The target is a RES domain-containing protein from Alphaproteobacteria.

Target sequence: MRLWRLTKPEHAPGLDGEGARLWGGRWNSPGLPMVYTSSSLSLAALEVLVHLPPMMRRKGGLPPFVAVAIDVPDEQIAEAGLGVDQDEQFTRAFGDAWLKQSASVGMSVPSRVIPLELNVLLNPRHPAMVMVNVVLAQPFVFDDRLAY

Starting minibinder sequence: QRYSDKTPEEEAAAIAKYKRYQKKMEEAEAEAERLRAEGEDVYAEDLLSDEEKRAFLDSFDYKFGDLPF

Predicted complex (target, then binder):
Amino acid sequence: MRLWRLTKPEHAPGLDGEGARLWGGRWNSPGLPMVYTSSSLSLAALEVLVHLPPMMRRKGGLPPFVAVAIDVPDEQIAEAGLGVDQDEQFTRAFGDAWLKQSASVGMSVPSRVIPLELNVLLNPRHPAMVMVNVVLAQPFVFDDRLAY
Amino acid sequence: QRYSDKTPEEEAAAIAKYKRYQKKMEEAEAEAERLRAEGEDVYAEDLLSDEEKRAFLDSFDYKFGDLPF
Repeated sequence: MRLWRLTKPEHAPGLDGEGARLWGGRWNSPGLPMVYTSSSLSLAALEVLVHLPPMMRRKGGLPPFVAVAIDVPDEQIAEAGLGVDQDEQFTRAFGDAWLKQSASVGMSVPSRVIPLELNVLLNPRHPAMVMVNVVLAQPFVFDDRLAY
Repeated sequence: QRYSDKTPEEEAAAIAKYKRYQKKMEEAEAEAERLRAEGEDVYAEDLLSDEEKRAFLDSFDYKFGDLPF
């Protein structure tokens, strides 16, 4: 499966999950590293865009990124199922348990932004991370028409 | 600035800075929304000093280095 991230240029390719360790995310509590990826570049772009502060989403304010393509064998990605997209307290506990169990290198979860599409979580501490390959990293600039 | 380049004390200071300026930004967004409801053409960045805007962007830049969603 080909997965996508947008990262700041200085953090590319960004596979250590350290942002999630510091800040927490929808699927992890602070203290646990996790890599957040999307099933498409367009979904990754929407996920970043909705997390930008309003000042950066106005015309001329959209910052540059690096688009990172990541190949992970399909058999290394578990499915979380449809019943897991609940409040953030639940999704954090679910992701924390998955990390601690070291159950798989990847887990597909519903996107909150586009609920019929998938994000894929990676456990950066999983031994099978050796099978995860960065295949592309190139500059990405949002089209200014995505600002308002 | 990569996360691996910081000591635990530097991490804590960066997190505290982000939280401080995020709160200022949220307050400015709420005030701007209120003023727009009254017909003014104003946004949060118009209500912050240049120093506050720069500090917010610096702190946000650190957080957005490896965005979790």

All structures and binding changes described here were predicted by computer, and none was measured in the lab.

In the first round, the variant with phenylalanine in place of the binder's Leu57 showed essentially unchanged predicted binding. The ring lay against the target's Met55 and Met56, as the leucine had, so one hydrophobic side chain apparently served as well as the other. The starting design remained the incumbent.

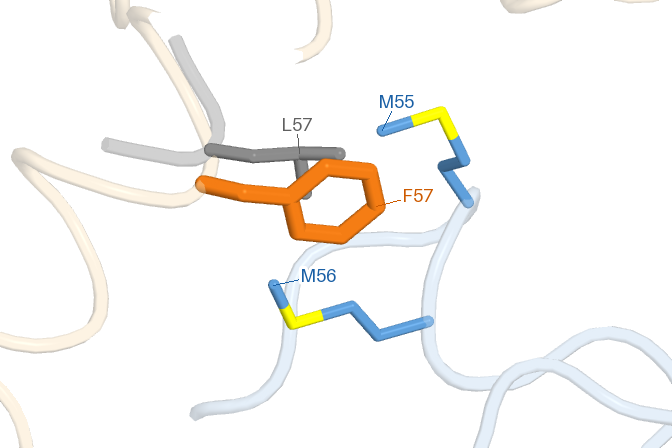
Phenylalanine in place of Leu57 beside the target's Met55 and Met56, with the old side chain gray, the new one orange and target residues blue. Here and below, any dashes link polar atoms that lie close in one sampled model; the discussion ignores those that don't recur across predictions.

Next came lysine in place of Glu45. It hurt predicted binding badly and left no reliable model of the complex. The glutamate had rested against the target's Met55 and Arg58, forming a salt bridge with the arginine. Reversing the charge probably turned that attraction into repulsion, and the replacement was dropped.

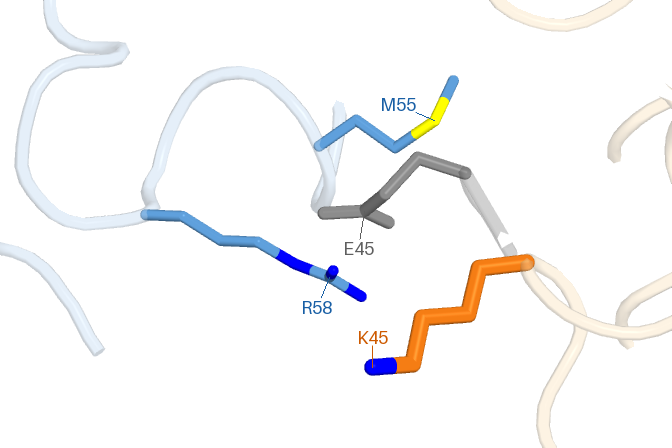
Lysine in place of Glu45, with the target's Met55 and Arg58.

Introducing alanine in place of Tyr18, phenylalanine in place of Tyr62 and methionine in place of Asp66 gave no real shift in predicted binding. Ala18 still touched the target's Trp23, and Phe62 kept Leu22 and Trp23. Met66 stayed against the target's Gly19 but gave up the aspartate's salt bridge to Arg5 and its hydrogen bonds to the backbone of Glu18 and Gly19. It also removed a negative charge near the target's Asp16, which may have offset those losses. The incumbent stayed.

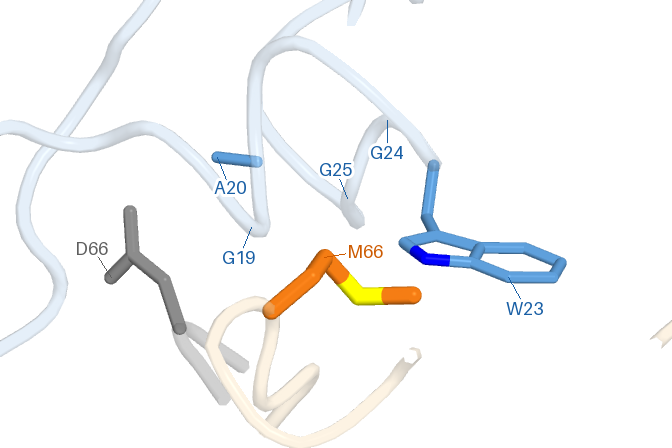
Methionine in place of Asp66 near the target's Gly19, Ala20 and Trp23, with the old binder laid onto the new pose.

With histidine in place of Leu67, the complex was predicted to form about as readily. The leucine, in the binder's C-terminal tail, had packed against the target's Val48 and His51. Histidine kept Val48 and exchanged the His51 contact for a hydrogen bond to the target's Leu6 backbone. The trade appeared even, and leucine was retained.

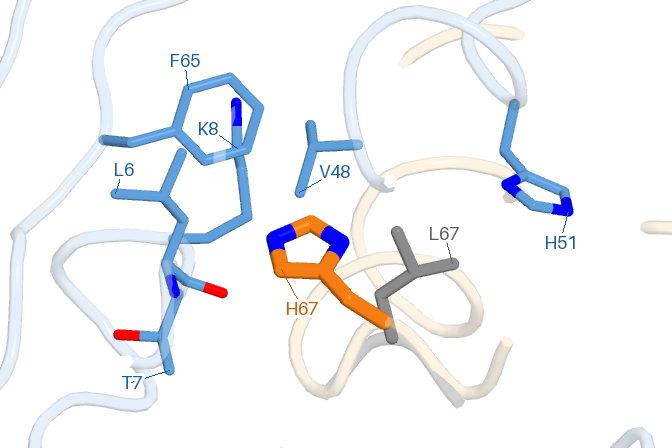
Histidine in place of Leu67, with the target's Leu6, Val48 and His51.

Once the binder had asparagine in place of Gln1, tyrosine in place of Leu57, leucine in place of Lys63 and leucine in place of Gly65, the predicted interaction was preserved at about the incumbent's level. Asn1 hydrogen-bonded to the target's Asp16 instead of His11, and Tyr57 held Met55 and Met56. Leu65 added backbone hydrogen bonds to the target's Thr7 and Lys8 and packed against Lys8, Glu10 and His11. However, both Leu63 and the binder's Tyr62 lost the target's Trp23. Gains and losses may have cancelled, and nothing was carried forward.

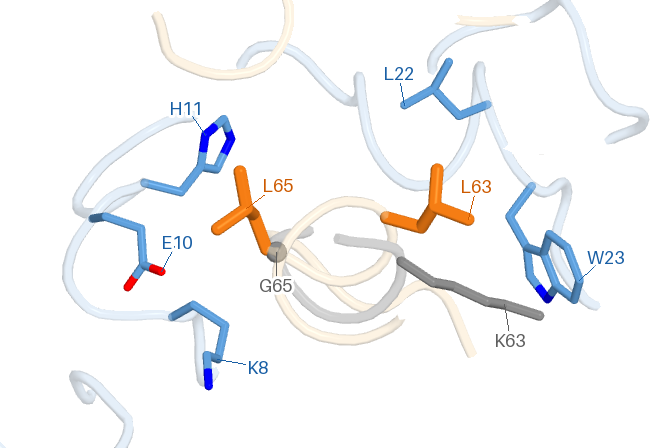
Leucines in place of Gly65 and Lys63, with the target's Lys8, Glu10, His11, Leu22 and Trp23.

The variant with lysine in place of Glu29, valine in place of Phe64 and valine in place of Leu67 showed sharply reduced predicted binding and could not be placed with confidence. Glu29 had touched the target's Pro54, Phe64 its His51 and Leu52, and Leu67 its Val48 and His51. The short valines may have fallen short of that surface, or the lysine may have been unwelcome near the target's Arg58. The causes could not be separated, and the set was discarded.

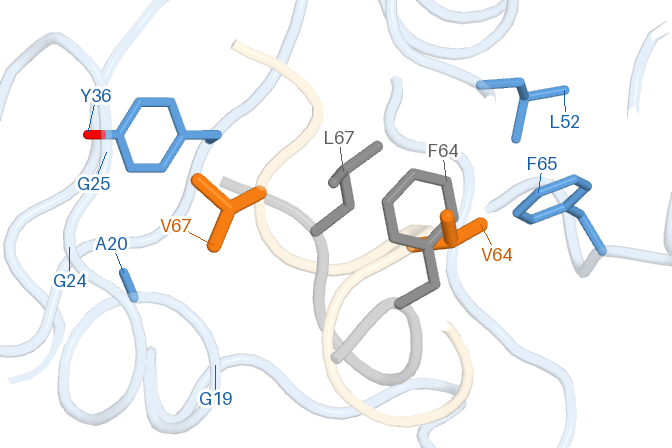
Valines in place of Leu67 and Phe64, with the target's Tyr36, Leu52 and Phe65 among the residues drawn.

The following round tested methionine in place of Arg2. It did not appreciably change predicted binding. A hydrogen bond to the backbone of the target's Glu10 gave way to packing against His11, suggesting that this end of the binder could make either kind of contact. Arginine stayed.

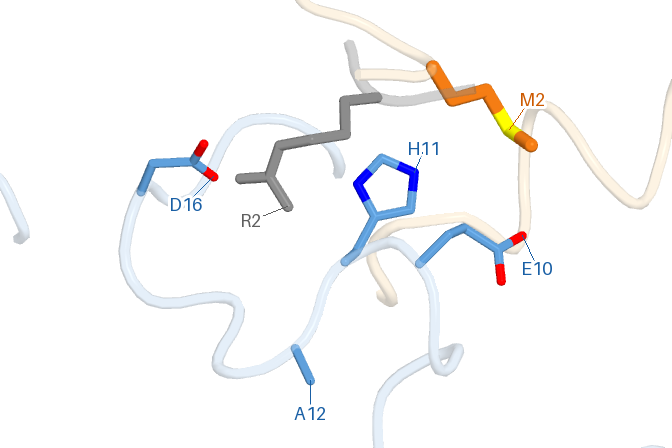
Methionine in place of Arg2, with the target's Glu10, His11 and Asp16.

Introducing lysine in place of Leu57, glutamate in place of Asp66 and serine in place of Pro68 left predicted binding about where it was. Lys57 kept the target's Met56 but lost Met55. Glu66 preserved the salt bridge to the target's Arg5 and the hydrogen bonds to its Glu18 and Gly19 backbone. Ser68 held the target's Tyr36 but not the proline's contacts with Gly19, Ala20, Gly24 and Gly25, so those seemed dispensable in this combination. The incumbent was unchanged.

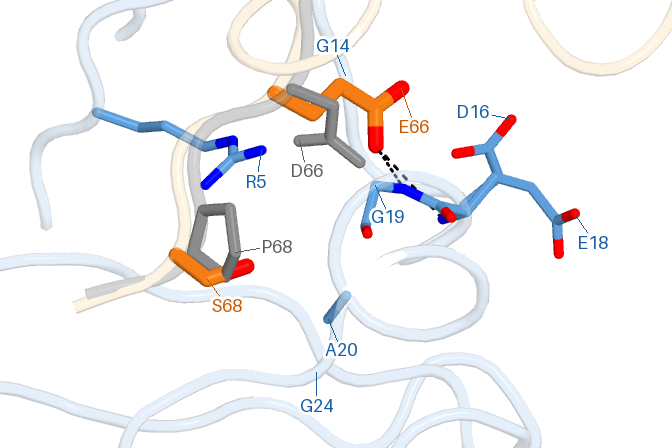
Glutamate in place of Asp66 and serine in place of Pro68, with the target's Arg5, Asp16, Glu18, Gly19 and Gly24.

With threonine in place of Lys63, the complex was predicted to form less readily, and its arrangement became uncertain. The lysine, in the binder's second helix, had lain against the target's Trp23. Losing that contact was an incomplete explanation, since leucine had also lost it without net harm, albeit alongside other replacements. Threonine branches at its beta carbon and may have suited the helix poorly. It was not kept.

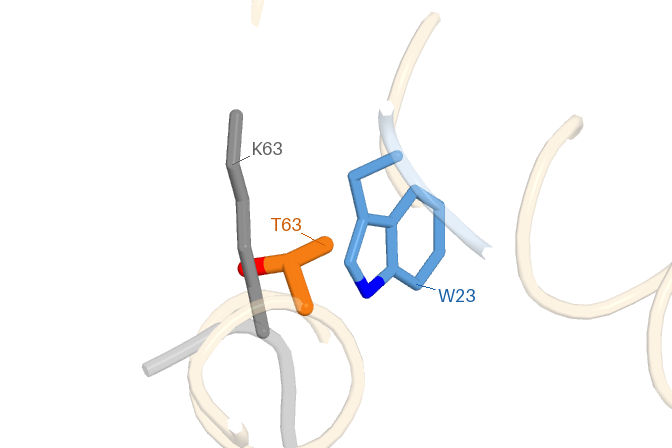
Threonine in place of Lys63, with the target's Trp23.

Once the binder carried arginine in place of Tyr3, alanine in place of Glu11, serine in place of Phe56 and phenylalanine in place of Tyr62, the predicted interaction was severely undermined, and no trustworthy pose emerged. Tyr3 had covered the target's His11, Glu18, Gly19 and Leu22. Glu11 had paired with the target's Arg21, and Phe56 had packed against its Pro53 and Met55. Phe62 had been tolerated earlier, so the other replacements were likelier causes, though none was isolated. The set was dropped.

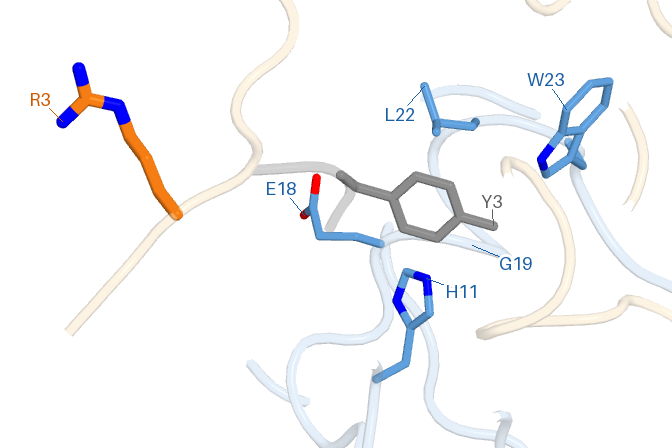
Arginine in place of Tyr3 near the target's His11, Glu18, Gly19 and Leu22, with the variant laid onto the earlier design's pose.

The variant with proline in place of Tyr3, alanine in place of Ser4, phenylalanine in place of Leu57 and leucine in place of Phe64 showed improved predicted binding and became the incumbent. Pro3 kept the target's His11, Glu18 and Leu22 with a smaller, more rigid residue, while Ala4 made no lasting contact. Phe57 rested on the target's Met56. Leu64 kept the target's Leu52 and exchanged its His51 for Phe65, a hydrophobic partner well suited to leucine. Phe57 alone had made no difference, so the gain probably came from the others or from the combination.

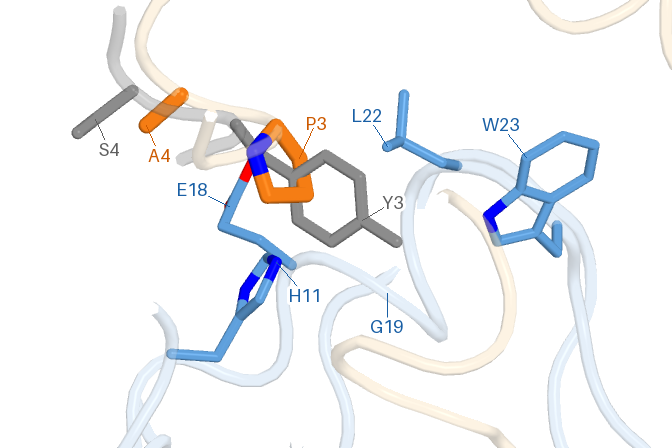
Proline in place of Tyr3 and alanine in place of Ser4, with the target's His11, Glu18 and Leu22.

Then came aspartate in place of Tyr43, valine in place of Glu45, lysine in place of Tyr62 and tyrosine in place of Phe69. Together they hurt predicted binding greatly. Asp43 lost the target's Arg58, Val45 kept only its Met55, and the binder's Glu29 lost a salt bridge to the same arginine. Lys62 no longer held the target's Leu22 or Trp23. Tyr69 retained the target's Tyr36, Thr37, Glu47 and Asn119 and added a hydrogen bond to Ser38. Losing the grip on Arg58 was a plausible cause, consistent with the earlier lysine at position 45, but it was not tested separately. The incumbent stood.

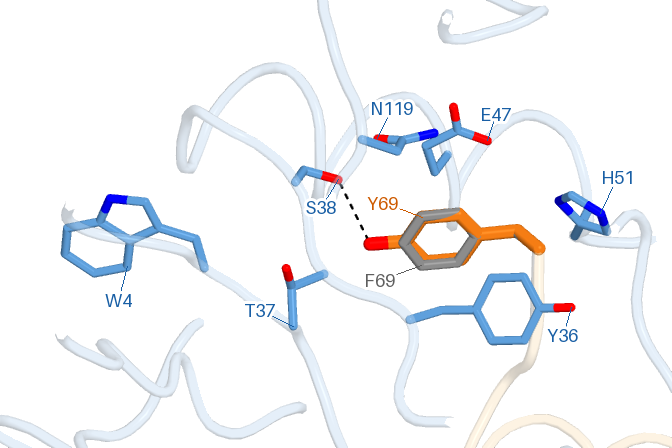
Tyrosine in place of Phe69, with the target's Tyr36, Thr37, Ser38, Glu47 and Asn119.

Introducing arginine in place of Gln1 produced no appreciable shift in predicted binding. Both residues only grazed the target's His11, so the added charge apparently found no partner. Glutamine was retained.

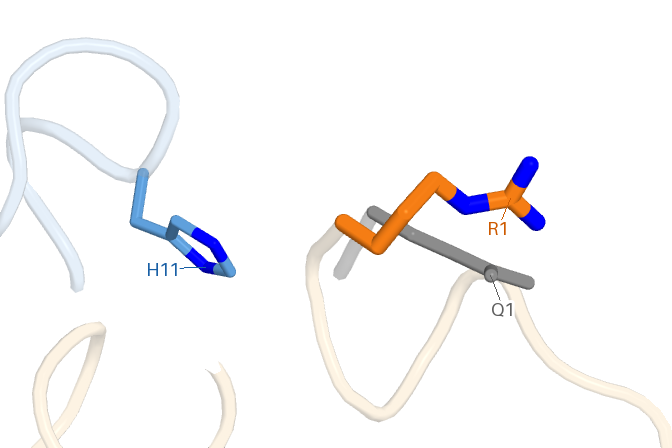
Arginine in place of Gln1, with the target's His11.

With glutamate in place of Lys19, the complex was predicted to form about as readily as the incumbent's. Neither side chain made steady contact with the target from this spot in the first helix, which probably explained why a charge reversal mattered so little here. Lysine stayed.

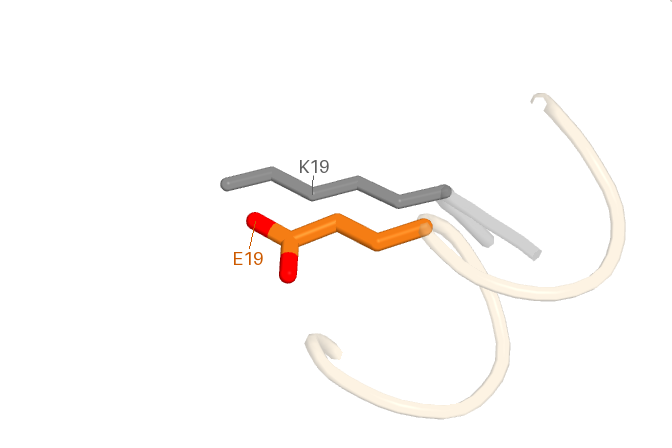
Glutamate in place of Lys19, with no target residue close enough to be drawn.

Once the first helix had lysine in place of Arg20, serine in place of Gln22 and alanine in place of Met25, the predicted interaction was strengthened, and this variant became the incumbent. Positions 20 and 22 had no stable target contact before or after. Ala25 only brushed the target's Met55, where the methionine had packed, and the binder's Leu48 now met Met55 instead. The binder's Phe60 meanwhile lost the target's Leu52. A smaller residue may have let the binder settle differently around Met55, but no single replacement could be credited.

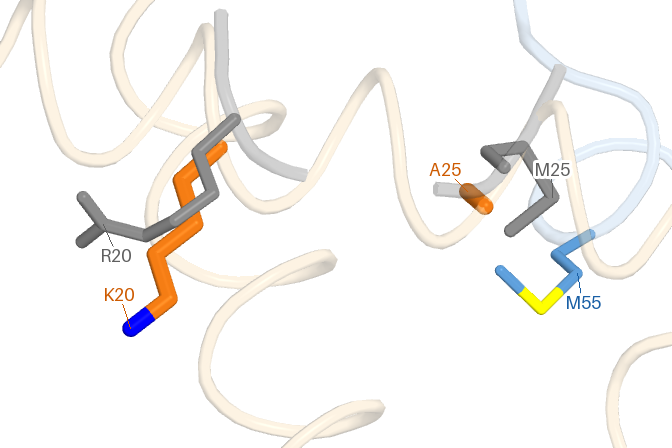
Alanine in place of Met25 and lysine in place of Arg20, with the target's Met55.

The variant with methionine in place of Lys6 showed improved predicted binding and took over as the incumbent. Neither residue, in the binder's N-terminal loop, touched the target consistently, and the binder's Tyr62 lost its packing against the target's Leu22 and Trp23. The contacts did not explain the gain.

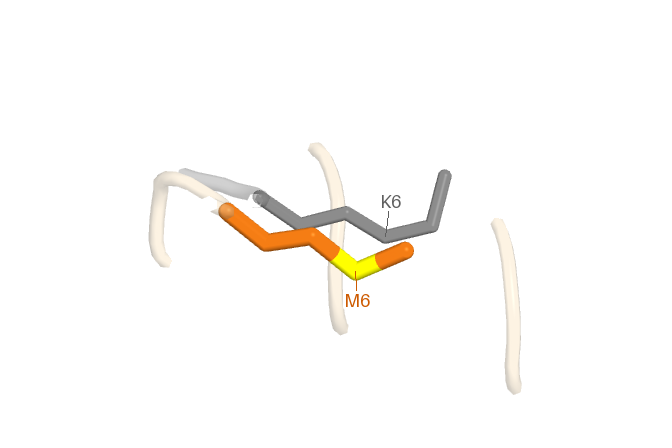
Methionine in place of Lys6, with no target residue near enough to be shown.

Another round put tyrosine in place of Asp66. It hurt predicted binding severely and was discarded. The aspartate had formed a salt bridge with the target's Arg5 and a hydrogen bond to its Gly19 backbone. Tyrosine lost both, although it hydrogen-bonded to the target's His11 and packed against His11, Glu18 and Gly19. Methionine had given up the same salt bridge without net harm in an earlier combination, so charge was probably not the whole story. The bulky, rigid ring may have fitted poorly where flexible methionine and glutamate had been accommodated.

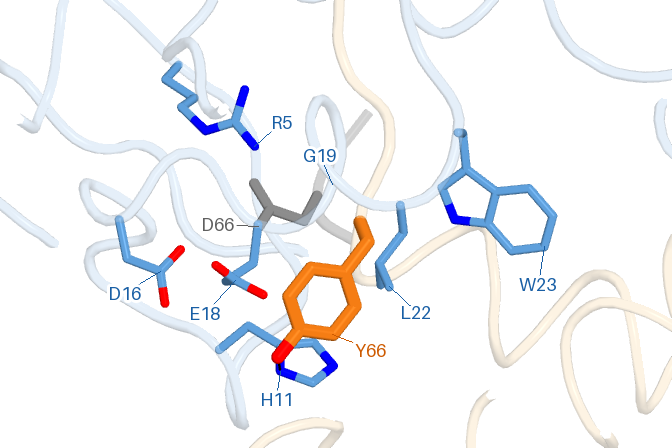
Tyrosine in place of Asp66, with the target's Arg5, His11, Glu18 and Gly19.

Introducing phenylalanine in place of Tyr18, valine in place of Lys63, tyrosine in place of Gly65 and methionine in place of Pro68 brought a steep decline in predicted binding. Phe18 and Val63 both kept the target's Trp23. Tyr65 lost the glycine's backbone hydrogen bond with the target's Lys8. Met68 stayed on the target's Gly24 and Gly25 and reached Trp23, but left Ala20 and Tyr36, while the binder's Leu67 lost the target's His51. The larger residues may have unseated the tail, and valine shares threonine's beta branch, but the blame could not be assigned. None was kept.

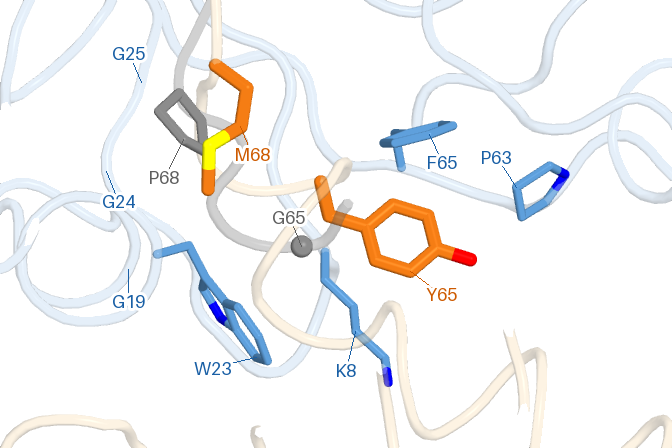
Methionine in place of Pro68 and tyrosine in place of Gly65, with the target's Lys8, Trp23, Gly24 and Gly25.

The best design overall was the incumbent that emerged with methionine in place of Lys6. It also carried Pro3, Ala4, Lys20, Ser22, Ala25, Phe57 and Leu64. Its predicted binding was far better than the starting design's, and its interface was modelled with confidence.

Final sequence: QRPADMTPEEEAAAIAKYKKYSKKAEEAEAEAERLRAEGEDVYAEDLLSDEEKRAFFDSFDYKLGDLPF

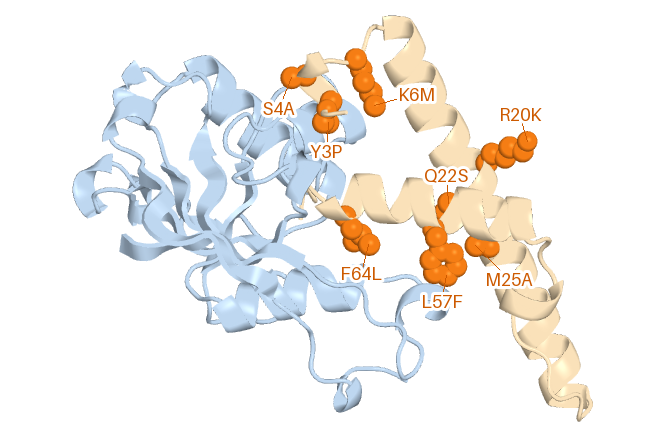
The whole final complex, with the target pale blue, the binder pale orange and the side chains that differ from the start shown as orange spheres.

Taken together, the predictions favored a binder that engaged this target through its second helix and tail. Hydrophobic residues at binder positions 56, 57, 60 and 64 covered the target's Leu52, Pro53, Met55, Met56 and Phe65, with position 57 tolerating varied side chains. In the tail, Leu67 met the target's Val48 and His51, Pro68 its Tyr36 and neighboring glycines, and aromatic Phe69 its Tyr36, Thr37, Glu47 and Asn119. The binder's Tyr18 and Lys63 lay against the target's Trp23, and compact Pro3 against its His11, Glu18 and Leu22.

The favored design also matched the target's positive charges with acids: Glu45 and Glu29 for Arg58, Glu11 for Arg21, Asp61 for Lys8 and Asp66 for Arg5. Of these, Glu45 had the clearest support. The predictions argued against lysine at binder position 45, tyrosine at 66 and threonine at 63. From combined replacements only, they also cautioned against valines at 63, 64 and 67, bulky residues at both 65 and 68, and small side chains at 11 and 56. Positions 1, 2 and 19 accepted changes of charge, and the predicted gains came from rounds that mostly altered residues with little direct target contact or made side chains smaller.